# Mutating a nanobody against a bacterial bAvd-like protein

The target is a bacterial bAvd-like domain-containing protein.

Target sequence (possibly a single domain): MTLANKPKLYLAMYKFIKYLYTLVHNFPKEYKYSLGENILQSGWETLDDIVFANNLPNTKKKPYIKRACGNFERLILKLHMAFKLKLFSPKQMEFIILHEVEIEKMLKGWYKWANQKY

Starting nanobody, numbered sequentially rather than by an antibody scheme: QVQLVESGGGLVQAGGSLRLSCAASGYTFSSYNDGWYRQAPGKERELVAGIFLRWGYIYYADSVKGRFTISRDNAKNTVYLQMNSLKPEDTAVYYCAADQSNIESDDYWGQGTQVTVSS

Predicted complex (target, then binder):
Amino acid sequence: MTLANKPKLYLAMYKFIKYLYTLVHNFPKEYKYSLGENILQSGWETLDDIVFANNLPNTKKKPYIKRACGNFERLILKLHMAFKLKLFSPKQMEFIILHEVEIEKMLKGWYKWANQKY
Amino acid sequence: QVQLVESGGGLVQAGGSLRLSCAASGYTFSSYNDGWYRQAPGKERELVAGIFLRWGYIYYADSVKGRFTISRDNAKNTVYLQMNSLKPEDTAVYYCAADQSNIESDDYWGQGTQVTVSS
């Protein structure tokens, strides 16, 4: 794993949040300002932790990388709930899966690098 | 110890078929997401087909829909990729991968198998 992957992770998560706004915009009112806002909040919390970890010395990054991973997992759980509630289509689910795969691999790689420090 | 071993690659003429196999040891497929990725020279690795347990969904890239089929034999701990109507654009190294939707768990990758489609 290299430090060059940090700009890619930030960009991937930023693009995913942009997509999530379009997704939540189309939620029925009864979900938009509850589950929808929670989805968006989890997305921003994930990106905030990525930025936090990037700005720390390498020896201090690990807890915030792990927190970003936890926030991302909670985001995916909420998106899975939204799918079970039929709030988006199978085509939209495919886009979510592609974002999930890309971001999870980068987060896992970053966490593994931090966990192997020394 | 988890190991993934691909087989079934090779040289084939356009329009032909190949079946890739990925035999796993050291884990049970039913608790893992399984996928086939490919990487052509000078290109980024892309997901071709995947089984995603959380979603109950089988994904195919648009470039292979209708031509490729992923399947899994849990009794043999083996994942297959049936590739029909092969095109020169399908030429790549194909990798099988397994992961759990758990950030702290390791991802597992095979060594890769070359698929070359000639015109």
């Amino acid at each position: 794993m290299t430090l060059a992957n940090k700009p890619k992770l930030y960009l991937a998560m930023y693009k995913f949040i942009k997509y999530l706004y379009t997704l939540v915009h189309n939620f029925p009112k009864e979900y938009k300002y509850s589950l929808g806002e929670n989805i968006l909040q989890s997305g921003w919390e994930t990106l905030d932790d990525i930025v936090f970890a990037n700005n720390l010395p390498n020896t201090k990054k690990k807890p915030y990388i792990k927190r970003a991973c936890g926030n991302f997992e909670r985001l995916i759980l909420k998106l899975h709930m939204a799918f079970k509630l039929k709030l988006f289509s199978p085509k939209q689910m495919e886009f979510i899966i592609l974002h999930e795969v890309e971001i999870e691999k980068m987060l896992k790689g970053w966490y593994k690098w931090a966990n192997q420090k020394y | 110890q988890v190991q993934l071993v691909e087989s079934g690659g090779g040289l084939v003429q356009a329009g032909g078929s190949l079946r890739l196999s990925c035999a796993a040891s050291g884990y049970t497929f039913s608790s893992y997401n399984d996928g086939w990725y490919r990487q052509a020279p000078g290109k980024e690795r892309e997901l071709v087909a995947g089984i995603f347990l959380r979603w109950g969904y089988i994904y195919y890239a648009d470039s292979v829909k209708g031509r490729f089929t992923i399947s899994r034999d849990n009794a043999k701990n083996t994942v297959y990729l049936q590739m029909n109507s092969l095109k020169p654009e399908d030429t790549a190294v194909y990798y099988c991968a397994a992961d759990q939707s758990n950030i702290e768990s390791d991802d597992y990758w095979g060594q890769g198998t070359q698929v070359t489609v000639s015109s």

Everything said here about structures and binding is computed rather than measured.

## Trial 1: Y59P

Say we engineer Y59P into the binder's CDR2, where Tyr59 rests against the target's Glu94 and Leu98. Gain, loss, or no real change?

A large predicted loss, with no reliable docking arrangement. Proline removes the aromatic ring and a backbone NH, probably distorting this part of the binder.

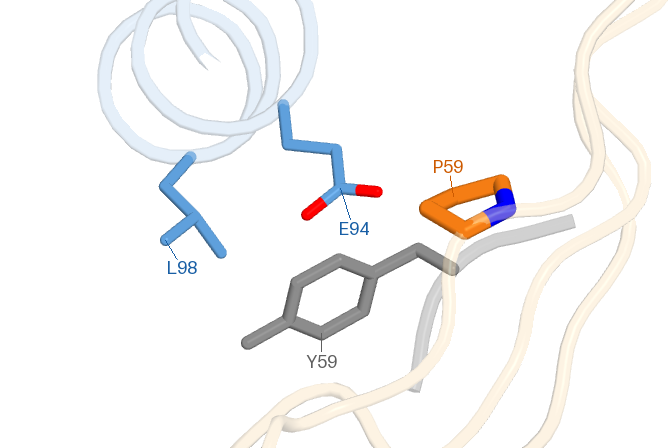
Y59P beside Glu94 and Leu98, with the old side chain gray, the new one orange and target residues blue. Dashes in these pictures mark polar contacts in a single prediction; the text goes by what most predictions agree on, which may be fewer bonds.

## Trial 2: D99E

In CDR3, Asp99 forms a salt bridge with the target's Lys108 but lies near its like-charged Glu104. How would you describe the impact of D99E?

Negligible, by prediction. Glu99 only grazes the target's Lys105, and the binder's Asp107 loses its bridge to that lysine. Lost attraction and relieved repulsion may cancel out.

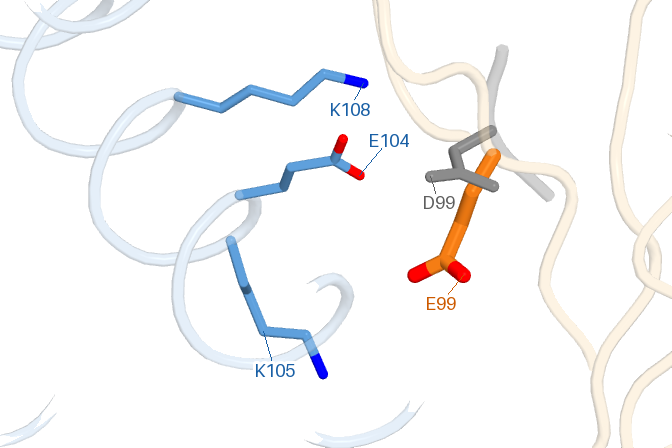
D99E with the target's Glu104, Lys105 and Lys108.

## Trial 3: F52Y

Phe52 in CDR2 sits against the target's Ile97 and Val101. Does F52Y improve on the baseline, the best design so far?

No, predicted binding declines. Tyr52 keeps both contacts, and the binder's Asp106 even gains a salt bridge to the target's Lys112. The contacts don't explain the decline, though a hydroxyl may be costly to bury on this nonpolar patch.

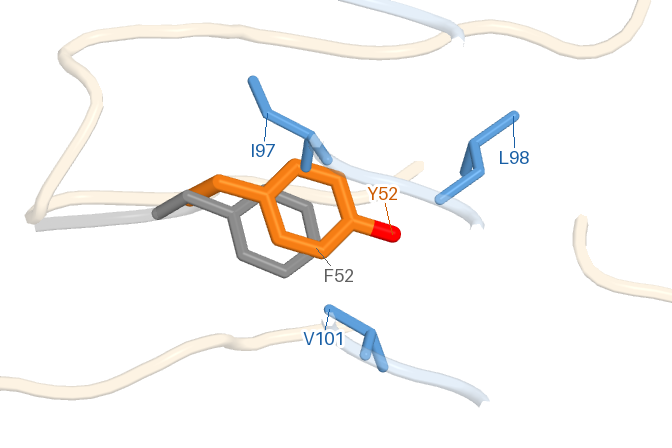
F52Y with the target's Ile97, Leu98 and Val101.

## Trial 4: I103K

Suppose we introduce I103K in CDR3, where Ile103 touches the target's Cys69 and Glu104. Gain, loss, or little change?

A predicted loss. Lys103 keeps only Cys69 and makes no salt bridge with the target's Glu104. A flexible, charged side chain probably fills this spot less well than a branched hydrophobic one.

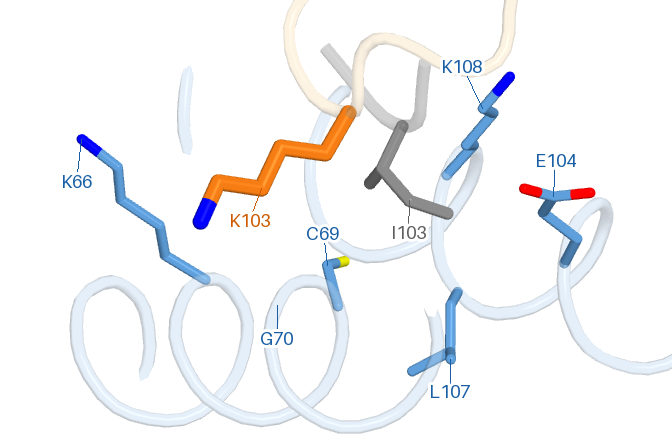
I103K with target residues including Cys69, Glu104 and Leu107.

## Trial 5: D107Y

Asp107 in CDR3 pairs with the target's Lys105 and Lys108. What is the impact of D107Y?

Most likely negligible in the model. Tyr107 gives up both salt bridges and lies against Lys105. Exposed ion pairs are often worth little, so the ring may compensate. The starting design remains the baseline.

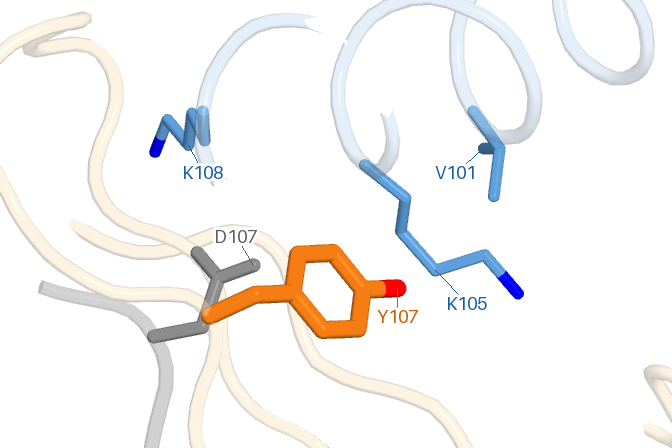
D107Y with the target's Val101, Lys105 and Lys108.

## Trial 6: G56E+Y59L

In CDR2, Gly56 has no consistent target contact, while Tyr59 meets the target's Glu94 and Leu98. Does G56E+Y59L improve binding?

Yes, predicted binding improves, and both mutations enter the baseline. Leu59 keeps the tyrosine's partners and adds the target's Ile97, while Glu56 skims its Lys84. Elsewhere, the binder's Glu44 pairs with the target's Lys8, and Ile103 gains contact and a backbone hydrogen bond with the target's Glu73. Leucine may suit the hydrophobic surface, but neither mutation can be credited alone.

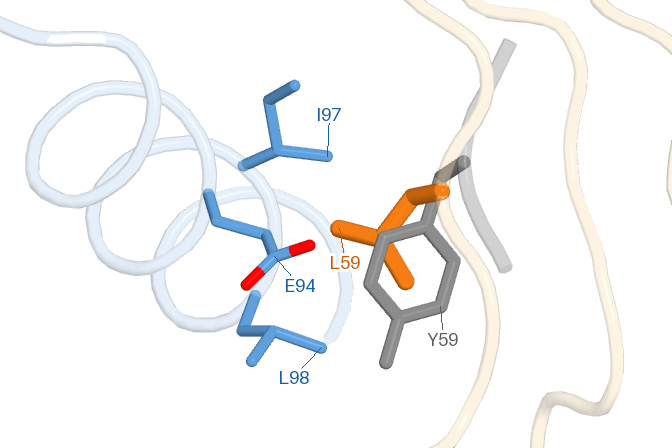
Y59L with the target's Glu94, Ile97 and Leu98.

## Trial 7: Y57H

Tyr57 in CDR2 contacts the target's Met93, Glu94 and Ile97, hydrogen bonding to Glu94. Say we make Y57H: gain, loss, or no real change?

A predicted gain, so His57 is carried forward. It keeps all those interactions, while the binder's Ile103 stops leaning on the target's Glu73. The contacts offer no clear explanation, though a smaller polar ring might fit better beside Glu94.

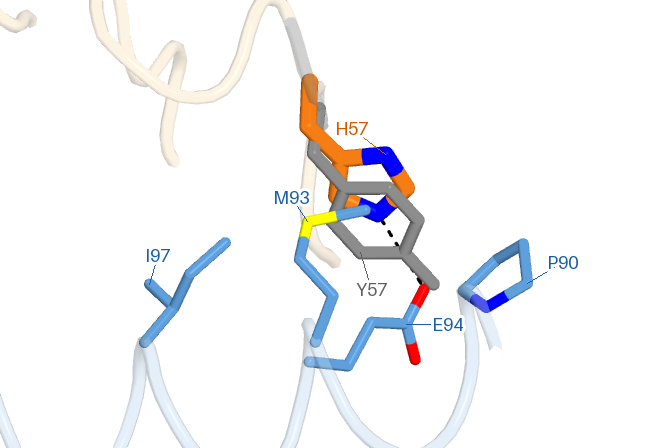
Y57H with the target's Pro90, Met93, Glu94 and Ile97.

## Trial 8: F52L

How would you describe the impact of F52L, which replaces the CDR2 ring covering the target's Ile97 and Val101?

Strongly negative, by prediction. Leu52 reaches only Ile97, and the binder's His57 loses contact with that residue. The phenylalanine ring probably both spans the patch and helps position its neighbours.

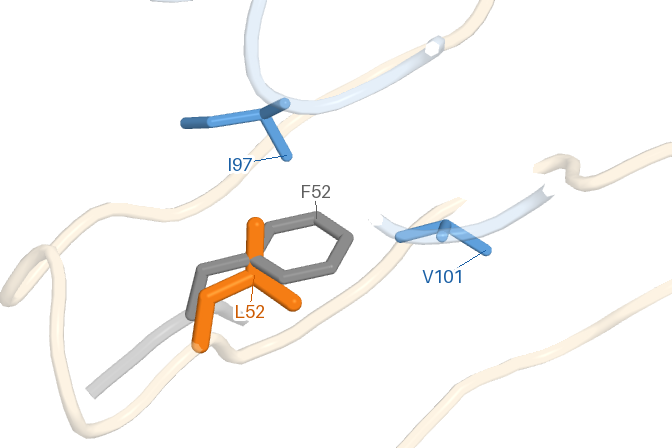
F52L with the target's Ile97 and Val101.

## Trial 9: D99W

In the current baseline, CDR3's Asp99 has no salt bridge and sits near the target's negative Glu104. Does D99W improve binding?

Yes, in the model it does, and Trp99 joins the baseline. It settles against the target's Val101, although the binder's Asn102 loses a backbone hydrogen bond to the target's Lys108. Glutamate also avoided the repulsion without helping, so the added hydrophobic contact or removal of the charge itself may be what counts.

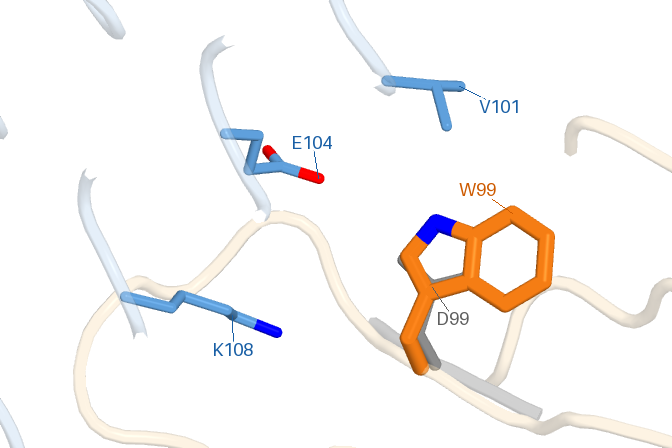
D99W with the target's Val101, Glu104 and Lys108.

## Trial 10: W55Y+I58V

In CDR2, Trp55 nestles among the target's Leu79, His80, Phe83, Met93, Ile96 and Ile97 and hydrogen bonds to its Glu100. Ile58 just brushes the target's Glu94. Is W55Y+I58V a gain, a loss, or neither?

A large predicted loss. Tyr55 keeps the hydrogen bond but loses Leu79, His80 and Ile96, while Val58 makes no lasting contact. CDR3 contacts also rearrange. An underfilled pocket is the likely cause, although the mutations are not separated.

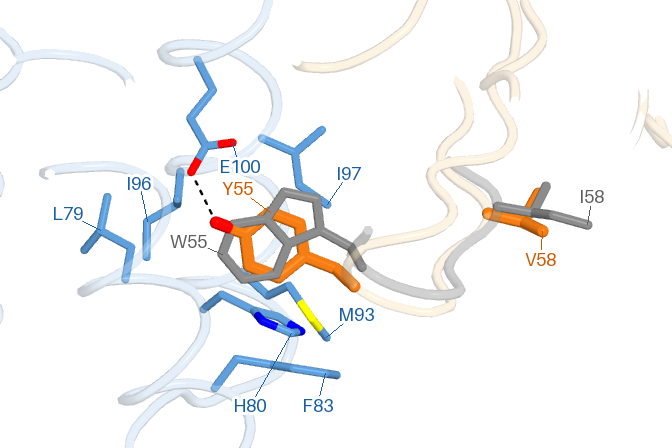
W55Y+I58V with target residues including Leu79, His80, Phe83, Ile96 and Glu100.

## Trial 11: F52Y+L59F

Within CDR2, Phe52 covers the target's Ile97 and Val101, and Leu59 touches its Glu94, Ile97 and Leu98. What is the impact of F52Y+L59F?

Negative, by prediction. Tyr52 keeps its partners, but Phe59 loses Ile97. The binder's Lys65 loses a salt bridge to the target's Glu94, while Arg54 gains one to the target's Glu73. F52Y alone was already unfavorable, so Phe59's share is uncertain.

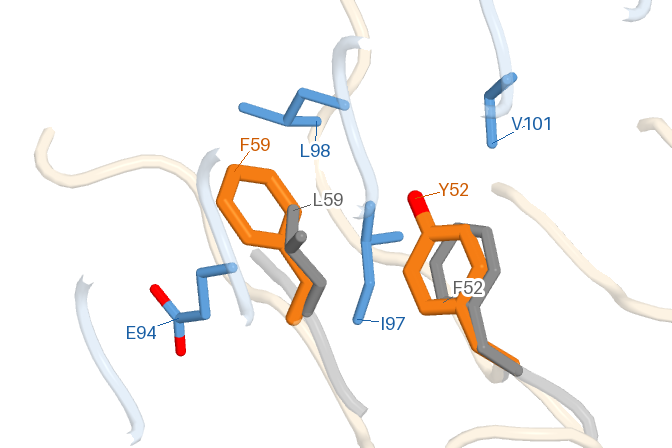
F52Y+L59F with the target's Glu94, Ile97, Leu98 and Val101.

## Trial 12: W55S

Trp55 occupies the target pocket around Phe83 and Ile96 and hydrogen bonds to Glu100 there. Does W55S improve on the baseline?

No, predicted binding falls sharply, and the model finds no convincing placement for the binder. Serine is far too small to fill the pocket, which suggests that tryptophan anchors the interface.

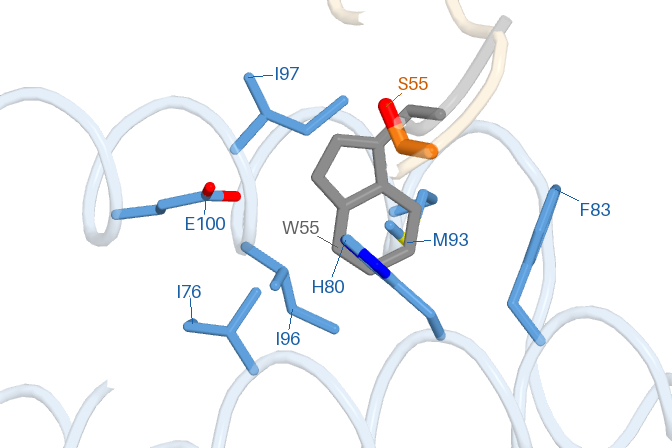
W55S with target residues including His80, Phe83, Ile96 and Glu100.

## Trial 13: R54N

Arg54 in CDR2 lies along the target's Ile76 and His80, with a backbone hydrogen bond to His80 and a salt bridge to the target's Glu100. Say we make R54N: gain, loss, or no real change?

A predicted loss. Only the backbone hydrogen bond survives. Short, neutral asparagine apparently cannot replace arginine's reach and charge.

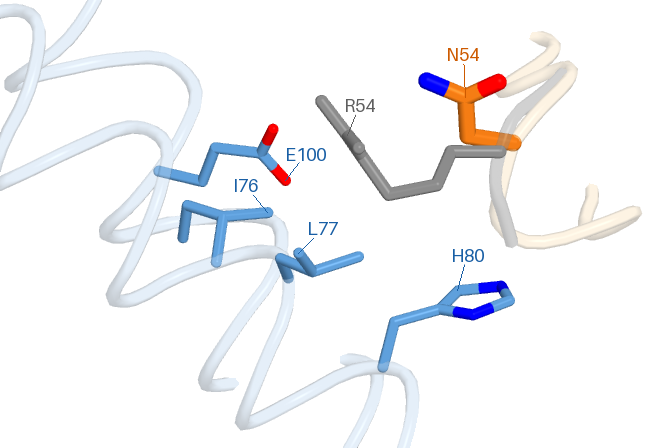
R54N with the target's Ile76, Leu77, His80 and Glu100.

## Trial 14: L59W+I103D

CDR2's Leu59 contacts the target's Glu94, Ile97 and Leu98, while CDR3's Ile103 now meets its Cys69, Leu107 and Lys108. How would you describe the impact of L59W+I103D?

Strongly negative in the model. Trp59 keeps its partners and adds a hydrogen bond to Glu94's backbone. Asp103 retains Cys69 and pairs with the target's Lys66, but loses Leu107 and Lys108. As with I103K, a charge may be a poor substitute for hydrophobic contact, though tryptophan's bulk could also contribute.

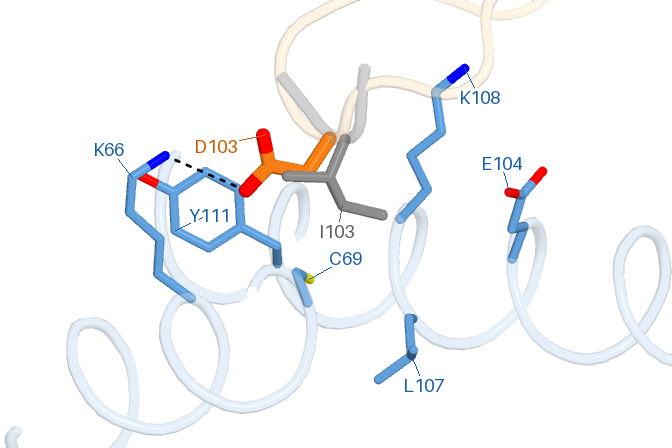
I103D with target residues including Lys66, Cys69, Leu107 and Lys108.

## Trial 15: E104W+D107K

In the binder's CDR3, Glu104 and Asp107 form salt bridges with the target's Lys66 and Lys108, respectively. Does E104W+D107K improve binding?

No, predicted binding declines. Trp104 contacts the target's Lys66, Cys69, Glu73 and Tyr111 and hydrogen bonds to Glu73, while Lys107 hardly reaches Lys108. CDR2 gains some contacts, but both bridges disappear, as do hydrogen bonds from the binder's Gln100, Ser101 and Ser105. Losing this polar network probably outweighs the new contacts, and either mutation could be responsible.

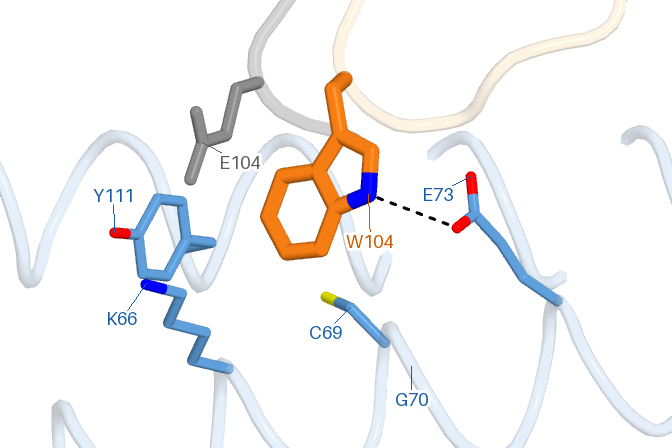
E104W with target residues including Lys66, Cys69, Glu73 and Tyr111.

## Trial 16: S105R

Ser105 in CDR3 hydrogen bonds to the target's Lys108. Suppose we introduce S105R: gain, loss, or no real change?

No real change is predicted, so serine stays. Arg105 bonds to Lys108 through a backbone hydrogen bond, which suggests that the side chain matters little here.

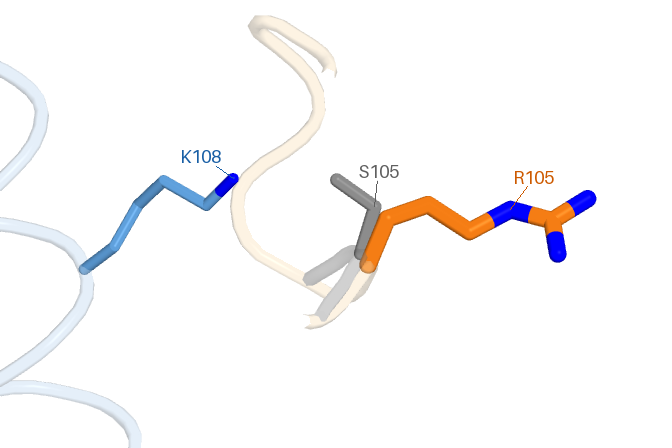
S105R with the target's Lys108.

## What does this target want from a binder?

The best design carries G56E+Y57H+Y59L+D99W. It has a confidently modelled interface and is predicted to bind far better than the starting nanobody.

Final sequence: QVQLVESGGGLVQAGGSLRLSCAASGYTFSSYNDGWYRQAPGKERELVAGIFLRWEHILYADSVKGRFTISRDNAKNTVYLQMNSLKPEDTAVYYCAAWQSNIESDDYWGQGTQVTVSS

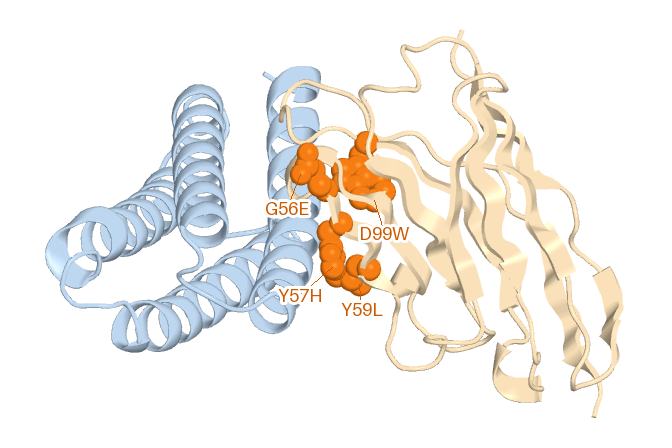
The final complex, with the target pale blue, the binder pale orange and side chains that differ from the start as orange spheres.

The predictions favor a CDR2 core fitted to the target's helices. Binder position 55 wants tryptophan in the pocket around the target's Phe83, position 52 wants phenylalanine across Ile97 and Val101, and position 54 wants arginine reaching Glu100. Histidine suits position 57 beside the target's Glu94. Leucine at 59 is supported only together with Glu56.

In CDR3, they favor tryptophan at 99 against the target's Val101, hydrophobic isoleucine at 103, and an intact polar network with the target's Lys66, Glu104 and Lys108. Binder position 105 tolerates arginine, and 107 tolerates tyrosine in the starting design.

They argue against shrinking binder residues 52, 54 or 55, adding a hydroxyl at 52, or placing proline at 59 or a charge at 103. Extra contacts alone do not assure better predicted binding when they displace well-fitted ones.